The target is large ribosomal subunit protein uL10, from Bacteria candidate phyla.

Target sequence: MAKTRQQKEQDLQELVDRLKDAKSVVLADYRGTTVKEIDSFRRALGNEAVTSKVYKISLIKKAFEANGIDASSLDYKTPVILSVSQDDEVAPARIAKNISKDVKTISILSGVLDGQFASREQVLALADLPSKDELRAKVVGTINAPVSGFVNVLAGNLRGLINVLQAASQK

Starting binder sequence: NALGFWLIYIRGKMAIRLIEEIEEEARKRGETEDLKRKYEELKEQVVKVTIEEFEKLRRKLLNQ

Predicted structure:
């Protein structure tokens, strides 16, 4: 059954609402991906409370604009799978990047972080940060210990990522 | 290197937000009074490290 105008308007409002409180969003191309591979991707996302759904790019553009998110770079010609987390900045990016290593038909296009558009390069860099659960464990452990341990781990992670990014930008 | 500065900022912001979330959870359990200073100290150190990493990256870029 083809979607009516009313159904398209409801789909738009639902997406607008999902993006309103989203901490992070990843947009990915999934064409050529098998049903088994898509199911595995959705399960990996679901294990971290990340929801995923396919939308036409025209609907995504409207929803971005309604939420004040820059949509000017959304020039994709096909439907896009959108992975949304309400509570983790990294999980959609990490899972998409990890899956894309084995499933070449899944390719990160761009994302949204805290209501701001993020390029493919930014999403890929974000994917390399430690998960929220890993950071939470460190913070809890540091509360009853010297603060320097936590700060050293945080600084080490940043320097490692920055060094990799600098090497890539130089060639 | 705009990407590098962005990453430093995002990491610092995430760390601050997480410390605040953990503190709020502890406050709901009534467990924060002896540790309130510790939570603030952690946030102050995150800010300090973030600034230090910004300066290190800026210095590297200017020396190229």
């Amino acid at each position: 059954m083809a979607k009516t105008r009313q159904q398209k308007e409801q789909d738009l409002q639902e997406l607008v609402d999902r993006l309103k409180d989203a901490k992070s969003v990843v947009l990915a191309d999934y064409r050529g991906t098998t049903v088994k591979e898509i199911d595995s991707f959705r399960r990996a996302l679901g294990n971290e409370a990340v929801t995923s759904k396919v939308y036409k790019i025209s609907l995504i553009k409207k929803a971005f604009e309604a939420n004040g998110i820059d949509a000017s770079s959304l020039d994709y010609k096909t439907p896009v799978i959108l992975s949304v987390s309400q509570d983790d900045e990294v999980a959609p990016a990490r899972i998409a990047k990890n899956i894309s290593k084995d499933v070449k038909t899944i390719s990160i296009l761009s994302g949204v972080l805290d209501g701001q558009f993020a390029s493919r390069e930014q999403v890929l860099a974000l994917a390399d940060l430690p998960s929220k659960d890993e950071l939470r464990a460190k913070v809890v452990g540091t509360i009853n210990a010297p603060v320097s341990g936590f700060v050293n781990v945080l600084a080490g992670n940043l320097r490692g990522l920055i060094n990799v990014l600098q090497a890539a930008s130089q060639k | 290197n705009a990407l590098g500065f962005w990453l430093i900022y995002i990491r610092g912001k995430m760390a601050i937000r997480l410390i605040e979330e953990i503190e709020e959870e502890a406050r709901k359990r009534g467990e924060t009074e002896d540790l309130k200073r510790k939570y603030e100290e952690l946030k102050e150190q995150v800010v300090k490290v973030t600034i230090e990493e910004f300066e290190k990256l800026r210095r590297k870029l200017l020396n190229q």

All structures and effects on binding described here are computed estimates, and none has been tested experimentally.

Problem: In trial 1, how does I22Y, in the binder's first helix, compare with the starting design, our initial reference?

Solution: The replacement is predicted to be deleterious. I22 rests against target R136, V139 and V140, whereas the tyrosine variant cannot be placed with confidence. A long, hydroxyl-tipped ring may fit poorly where a compact aliphatic group sat. The reference stays.

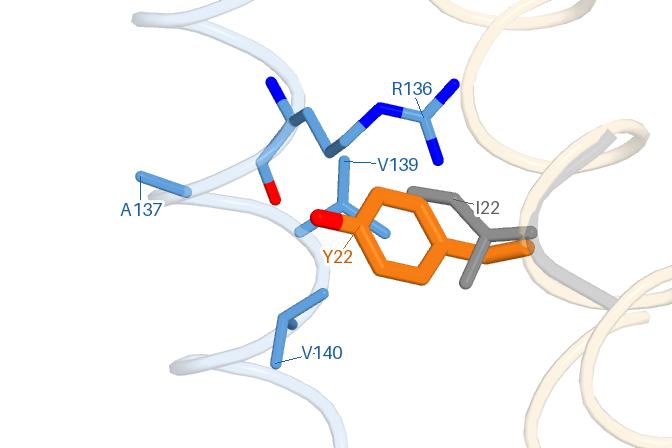
I22Y laid onto the reference pose near target R136, V139 and V140, with the old side chain gray, the new one orange and target residues blue. These views use one predicted model apiece and draw its polar contacts as dashes; some don't hold up in repeat predictions, and the text doesn't count them.

Problem: What does trial 2, L7S+I10L in the first helix, do?

Solution: The modelled interface deteriorates, and the pair is dropped. Binder L7 lies against target A125, L129 and L161, and I10 against target L113. No reliable pose emerges for the variant. Putting a small, polar serine on a hydrophobic patch is a plausible cause, but neither replacement is tested alone.

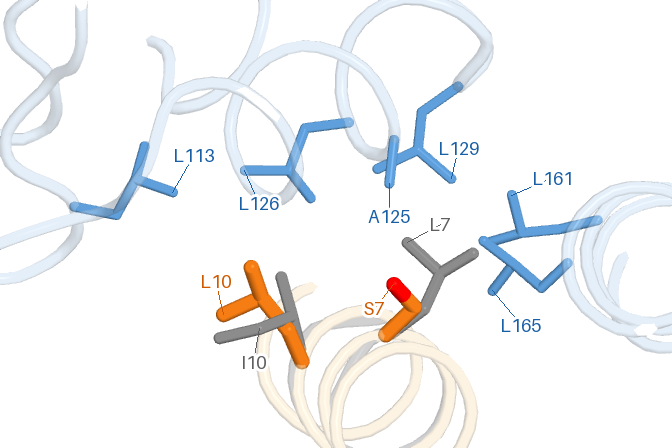
L7S+I10L near target L113, A125, L129 and L161.

Problem: Trial 3 makes R11Q+L35V, one replacement in each helix. What follows?

Solution: The pair is predicted to be neutral, so the reference stands. Binder R11 contacts target L129, P130, L135, L154 and L158. Glutamine keeps only L154 and L158, but adds a hydrogen bond to the L154 backbone. Meanwhile, the shorter binder V35 only grazes target I143. Gains and losses may cancel, and arginine's charge appears dispensable in these nonpolar surroundings.

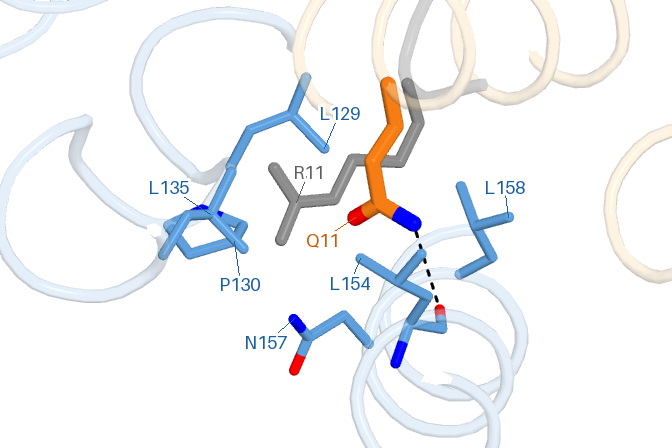
R11Q among target L129, P130, L135, L154 and L158.

Problem: How does R11Y fare at the same position in trial 4?

Solution: The modelled interface improves. Tyrosine retains target L129, P130, L154 and L158, gives up L135, and gains packing and a hydrogen bond with N157. A ring with a polar tip probably suits this leucine-rich patch better than a charged group. In the second helix, binder L42, V46 and V49 also pick up target T142, F150 and L154, respectively. R11Y enters the reference.

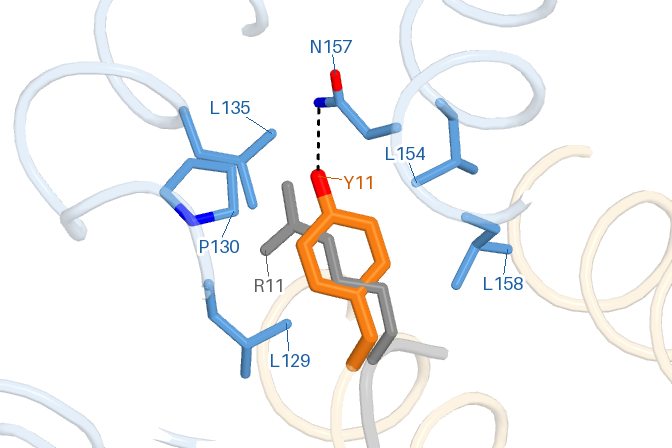
R11Y with target L129, P130, L154, N157 and L158.

Problem: What is the effect of R17Y, in the first helix, in trial 5?

Solution: It is predicted to be deleterious and is not kept. Although binder R17 sits near the like charge of target K23, it forms salt bridges with target E89 and D114. Tyrosine merely brushes D114. The lost charge pairing apparently outweighs any relief from repulsion.

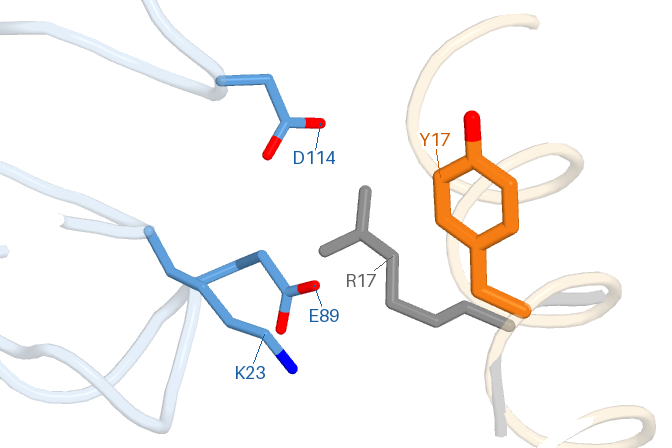
R17Y beside target K23, E89 and D114.

Problem: Trial 6 tries E21H, a turn further along that helix. What happens?

Solution: The modelled interface deteriorates, leaving the reference unchanged. Binder E21 forms salt bridges with target K132 and R136, while histidine makes only marginal contact with R136. A mostly uncharged ring is probably a poor substitute for a carboxylate beside these basic residues.

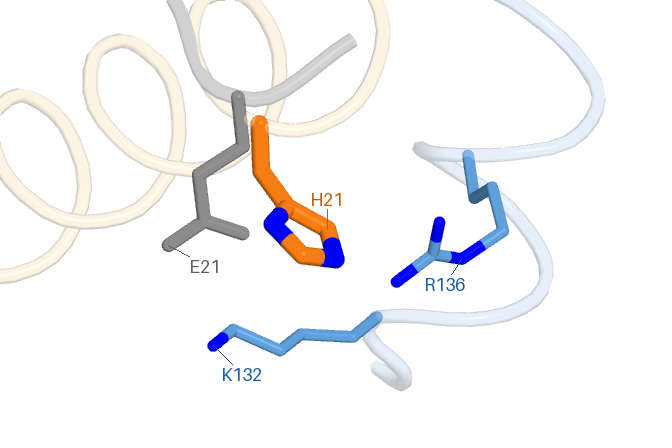
E21H beside target K132 and R136.

Problem: In trial 7, what comes of E41W in the second helix?

Solution: The prediction is deleterious, and glutamate stays. Binder E41 leans on target V147, but tryptophan finds no lasting partner. Binder L42 and Q45 also lose V147, while K38 and L42 make new contacts with target I143. The bulky ring may shift this stretch of helix without adding packing of its own.

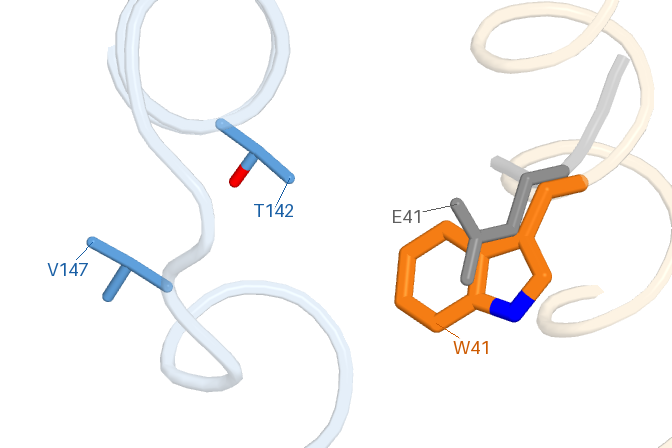
E41W near target T142 and V147.

Problem: How does I10Q, in the first helix, perform in trial 8?

Solution: It is predicted to be beneficial and joins the reference. Glutamine contacts target L113 just as isoleucine does, so the local contacts do not explain the gain. Elsewhere, binder I8, Y11 and I19 newly reach target L158, L135 and F150, respectively, which may reflect a better-seated helix.

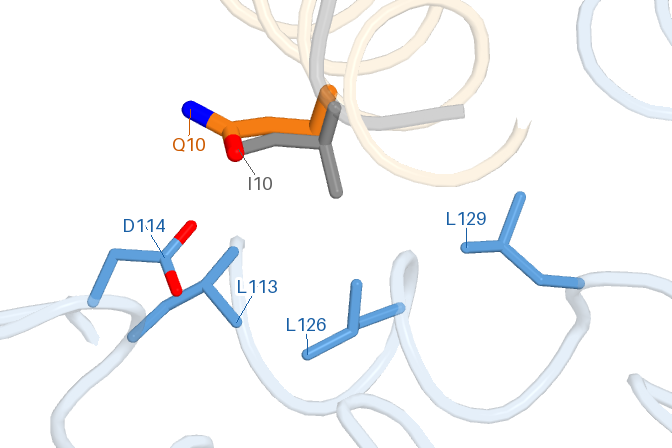
I10Q near target L113, D114, L126 and L129.

Problem: What does L42F, in the second helix, bring in trial 9?

Solution: The modelled interface deteriorates sharply, and leucine is retained. Binder L42 nestles against target T142, V147 and F150, but the phenylalanine variant has no dependable pose. The larger ring may be hard to accommodate in this version of the binder, though no contacts are available to confirm that.

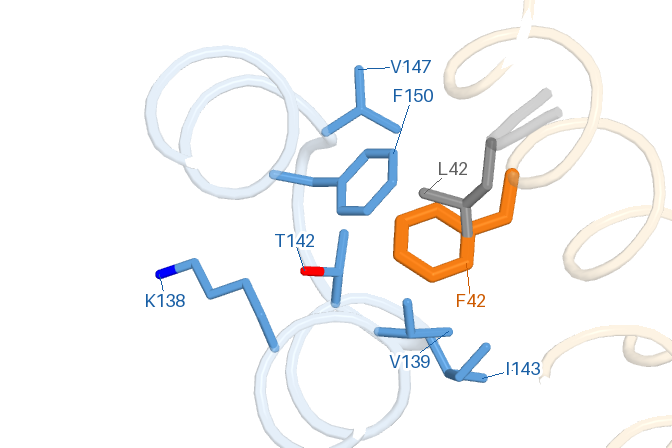
L42F laid onto the reference pose near target T142, V147 and F150.

Problem: Trial 10 introduces K13Y in the first helix. With what result?

Solution: The replacement is predicted to be strongly deleterious and is discarded. Binder K13 forms a salt bridge with target D114, which tyrosine scarcely reaches. Binder R17 also loses its bridge to target E89. As in trial 5, an aromatic ring seems unable to stand in for a positive charge facing these acidic loops.

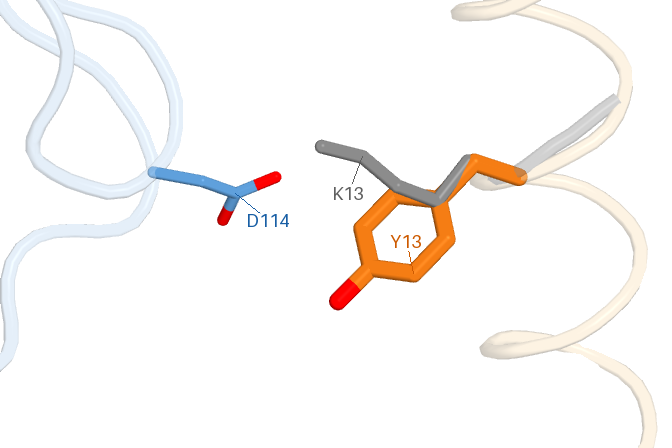
K13Y beside target D114.

Problem: What happens in trial 11, with E21F+K38M spanning both helices?

Solution: The modelled interface deteriorates greatly, so the reference holds. In the reference, binder E21 pairs with target K23 and R136. Binder K38 lies along target T142, I143 and V147 and donates a hydrogen bond to the A145 backbone. The variant's pose is uncertain. Neither new side chain can supply those polar interactions, but their shares of the loss cannot be separated.

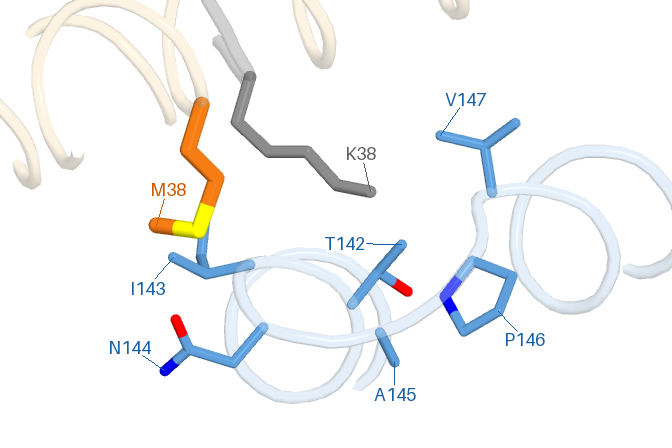
K38M laid onto the reference pose near target T142, I143, A145 and V147.

Problem: How does trial 12, L18K+Y39M, again one in each helix, turn out?

Solution: The pair is predicted to be deleterious and is set aside. At binder position 18, lysine keeps target L135 and R136 but loses K132, and binder E21 loses its salt bridge to R136. Binder M39 only skims target V139 and I143, where tyrosine packed against I143. Added positive charge beside basic residues and thinner packing could both contribute.

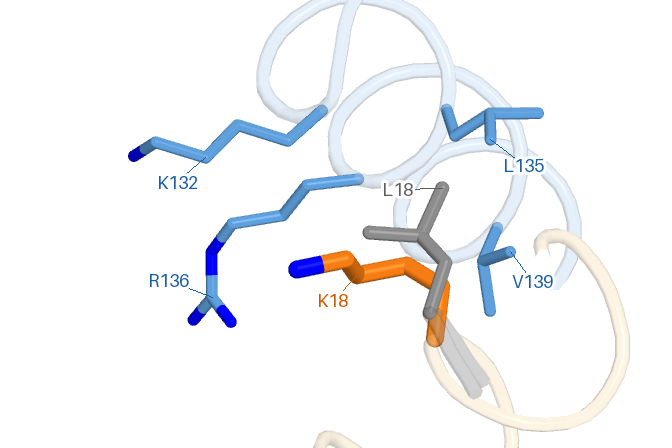
L18K among target K132, L135, R136 and V139.

Problem: In trial 13, what do Y39F+V49A do in the second helix?

Solution: The modelled interface deteriorates, and neither is adopted. Binder F39 preserves the contact with target I143. Binder A49, however, loses valine's packing on target L154 and A155 and hardly reaches V151. This points toward the smaller side chain at 49, although the trial does not isolate it.

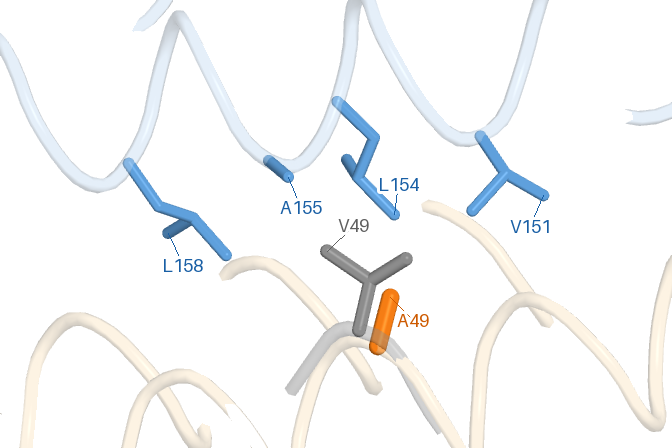
V49A near target V151, L154, A155 and L158.

Problem: What is the outcome of trial 14, M14I+L18W in the first helix?

Solution: Together they are predicted to be beneficial, and both enter the reference. Binder I14 touches target E89 as methionine did. Binder W18 keeps target K132 and L135, trades R136 for V90 and S131, and hydrogen-bonds to E89. Binder R17 exchanges its bridge with target D114 for a hydrogen bond to the D87 backbone. Tryptophan's broad ring and NH donor offer a plausible explanation, but the credit belongs to the pair.

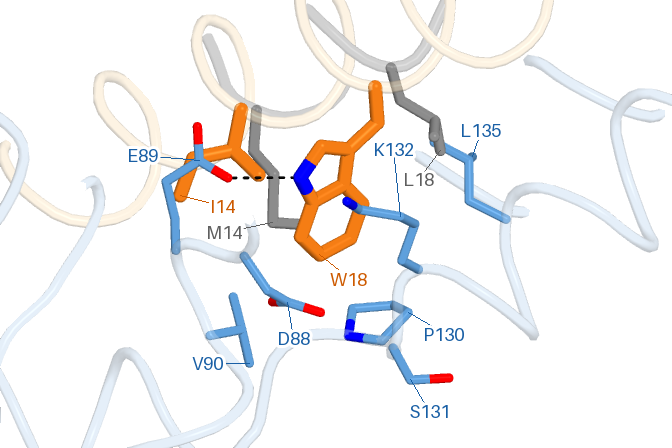
M14I+L18W with target E89, V90, S131, K132 and L135.

Problem: Trial 15 combines L35Q+E52R in the second helix. How does it compare?

Solution: The modelled interface improves, and both are carried forward. Binder Q35 maintains leucine's contact with target I143. Binder E52 has no consistent partner, and its replacement by arginine puts a like charge near target R159, so these contacts do not account for the gain. Indirect effects may matter, since binder Y39 and L42 gain packing on target V139 and T142, respectively.

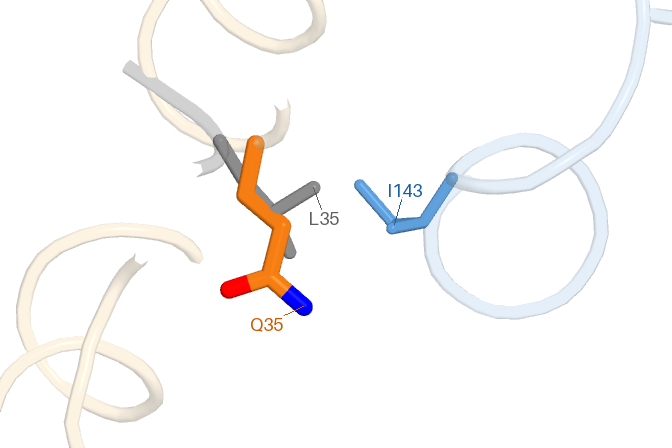
L35Q beside target I143.

Problem: What does L42F do in trial 16, on the current reference?

Solution: This time it is predicted to be neutral, and leucine stays. Phenylalanine keeps target T142, V147 and F150 and adds V139 and I143, yet the broader contact brings no advantage. The contrast with trial 9 suggests that tolerance for the ring depends on the rest of the binder, which has since acquired M14I+L18W and L35Q+E52R.

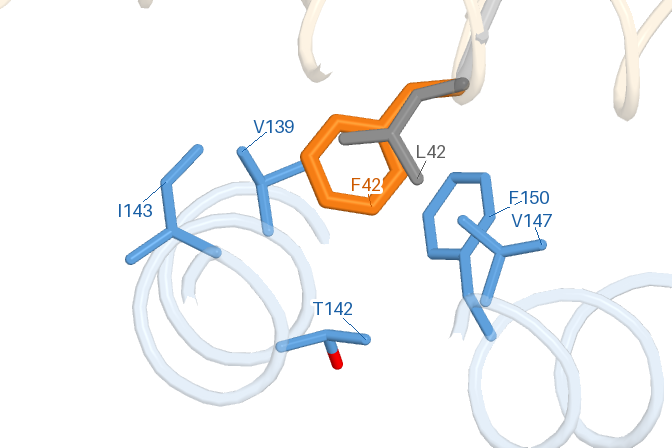
L42F among target V139, T142, I143, V147 and F150.

Problem: In trial 17, what follows from W6Y+W18Q in the first helix?

Solution: The modelled interface deteriorates severely, and both tryptophans remain. Binder Y6 keeps target Q122 but swaps L113 for L126. Binder Q18 retains target K132 and L135 while losing V90, S131 and the hydrogen bond to E89. The loss fits a role for the large ring at 18, though the change at 6 may share responsibility.

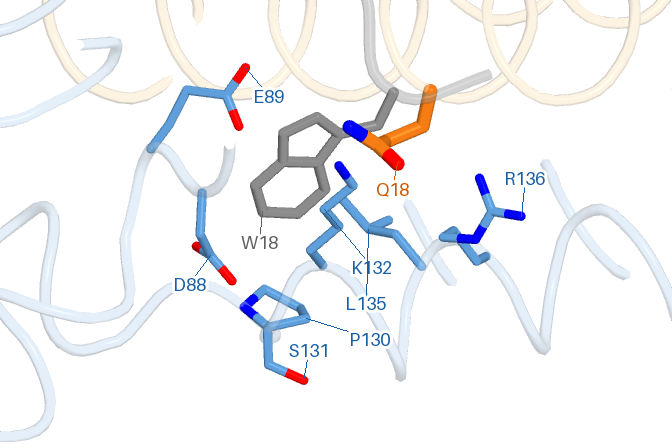
W18Q near target E89, S131, K132 and L135.

The best design overall is the reference from trial 15, carrying I10Q+R11Y+M14I+L18W+L35Q+E52R. It has a confidently modelled interface and is predicted to bind far better than the starting design.

Final binder sequence: NALGFWLIYQYGKIAIRWIEEIEEEARKRGETEDQKRKYEELKEQVVKVTIREFEKLRRKLLNQ

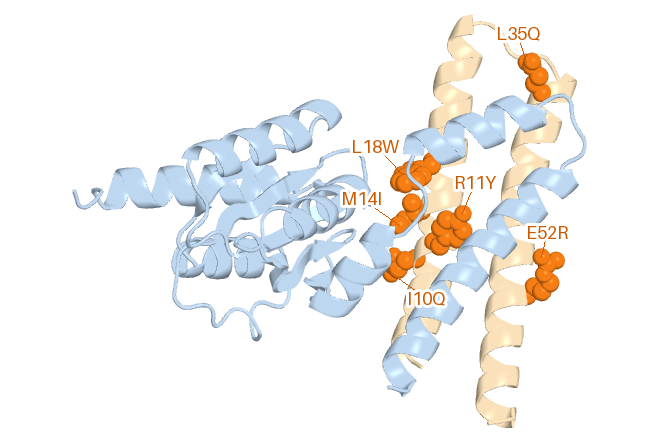
The final complex, with the target pale blue, the binder pale orange and side chains that differ from the start as orange spheres.

The predictions favor a binder that covers this target's hydrophobic surface with two helices and matches the charges at its edge. In the first helix, they favor tyrosine at 11 against target L129, P130, L154 and L158, and a compact aliphatic residue at 22 against target V139. Glutamine is preferred to isoleucine at 10. Evidence from paired replacements also supports tryptophan at 6, leucine at 7, and tryptophan at 18 beside target E89, V90 and L135.

In the second helix, the models favor leucine at 42 against target T142, V147 and F150, with phenylalanine at best neutral. Paired trials support valine at 49 against target L154 and A155, and lysine at 38 by the target's A145 backbone. Q35 and R52 are favored together, for reasons that remain unclear.

Among the charges, the predictions favor basic residues at binder positions 13 and 17, near the target's acidic loops, and glutamate at 21, near target K132 and R136. They argue against replacing those charges with rings, adding bulk at 22 or 41, and, more tentatively, shrinking the hydrophobic residues at 7, 18 and 49.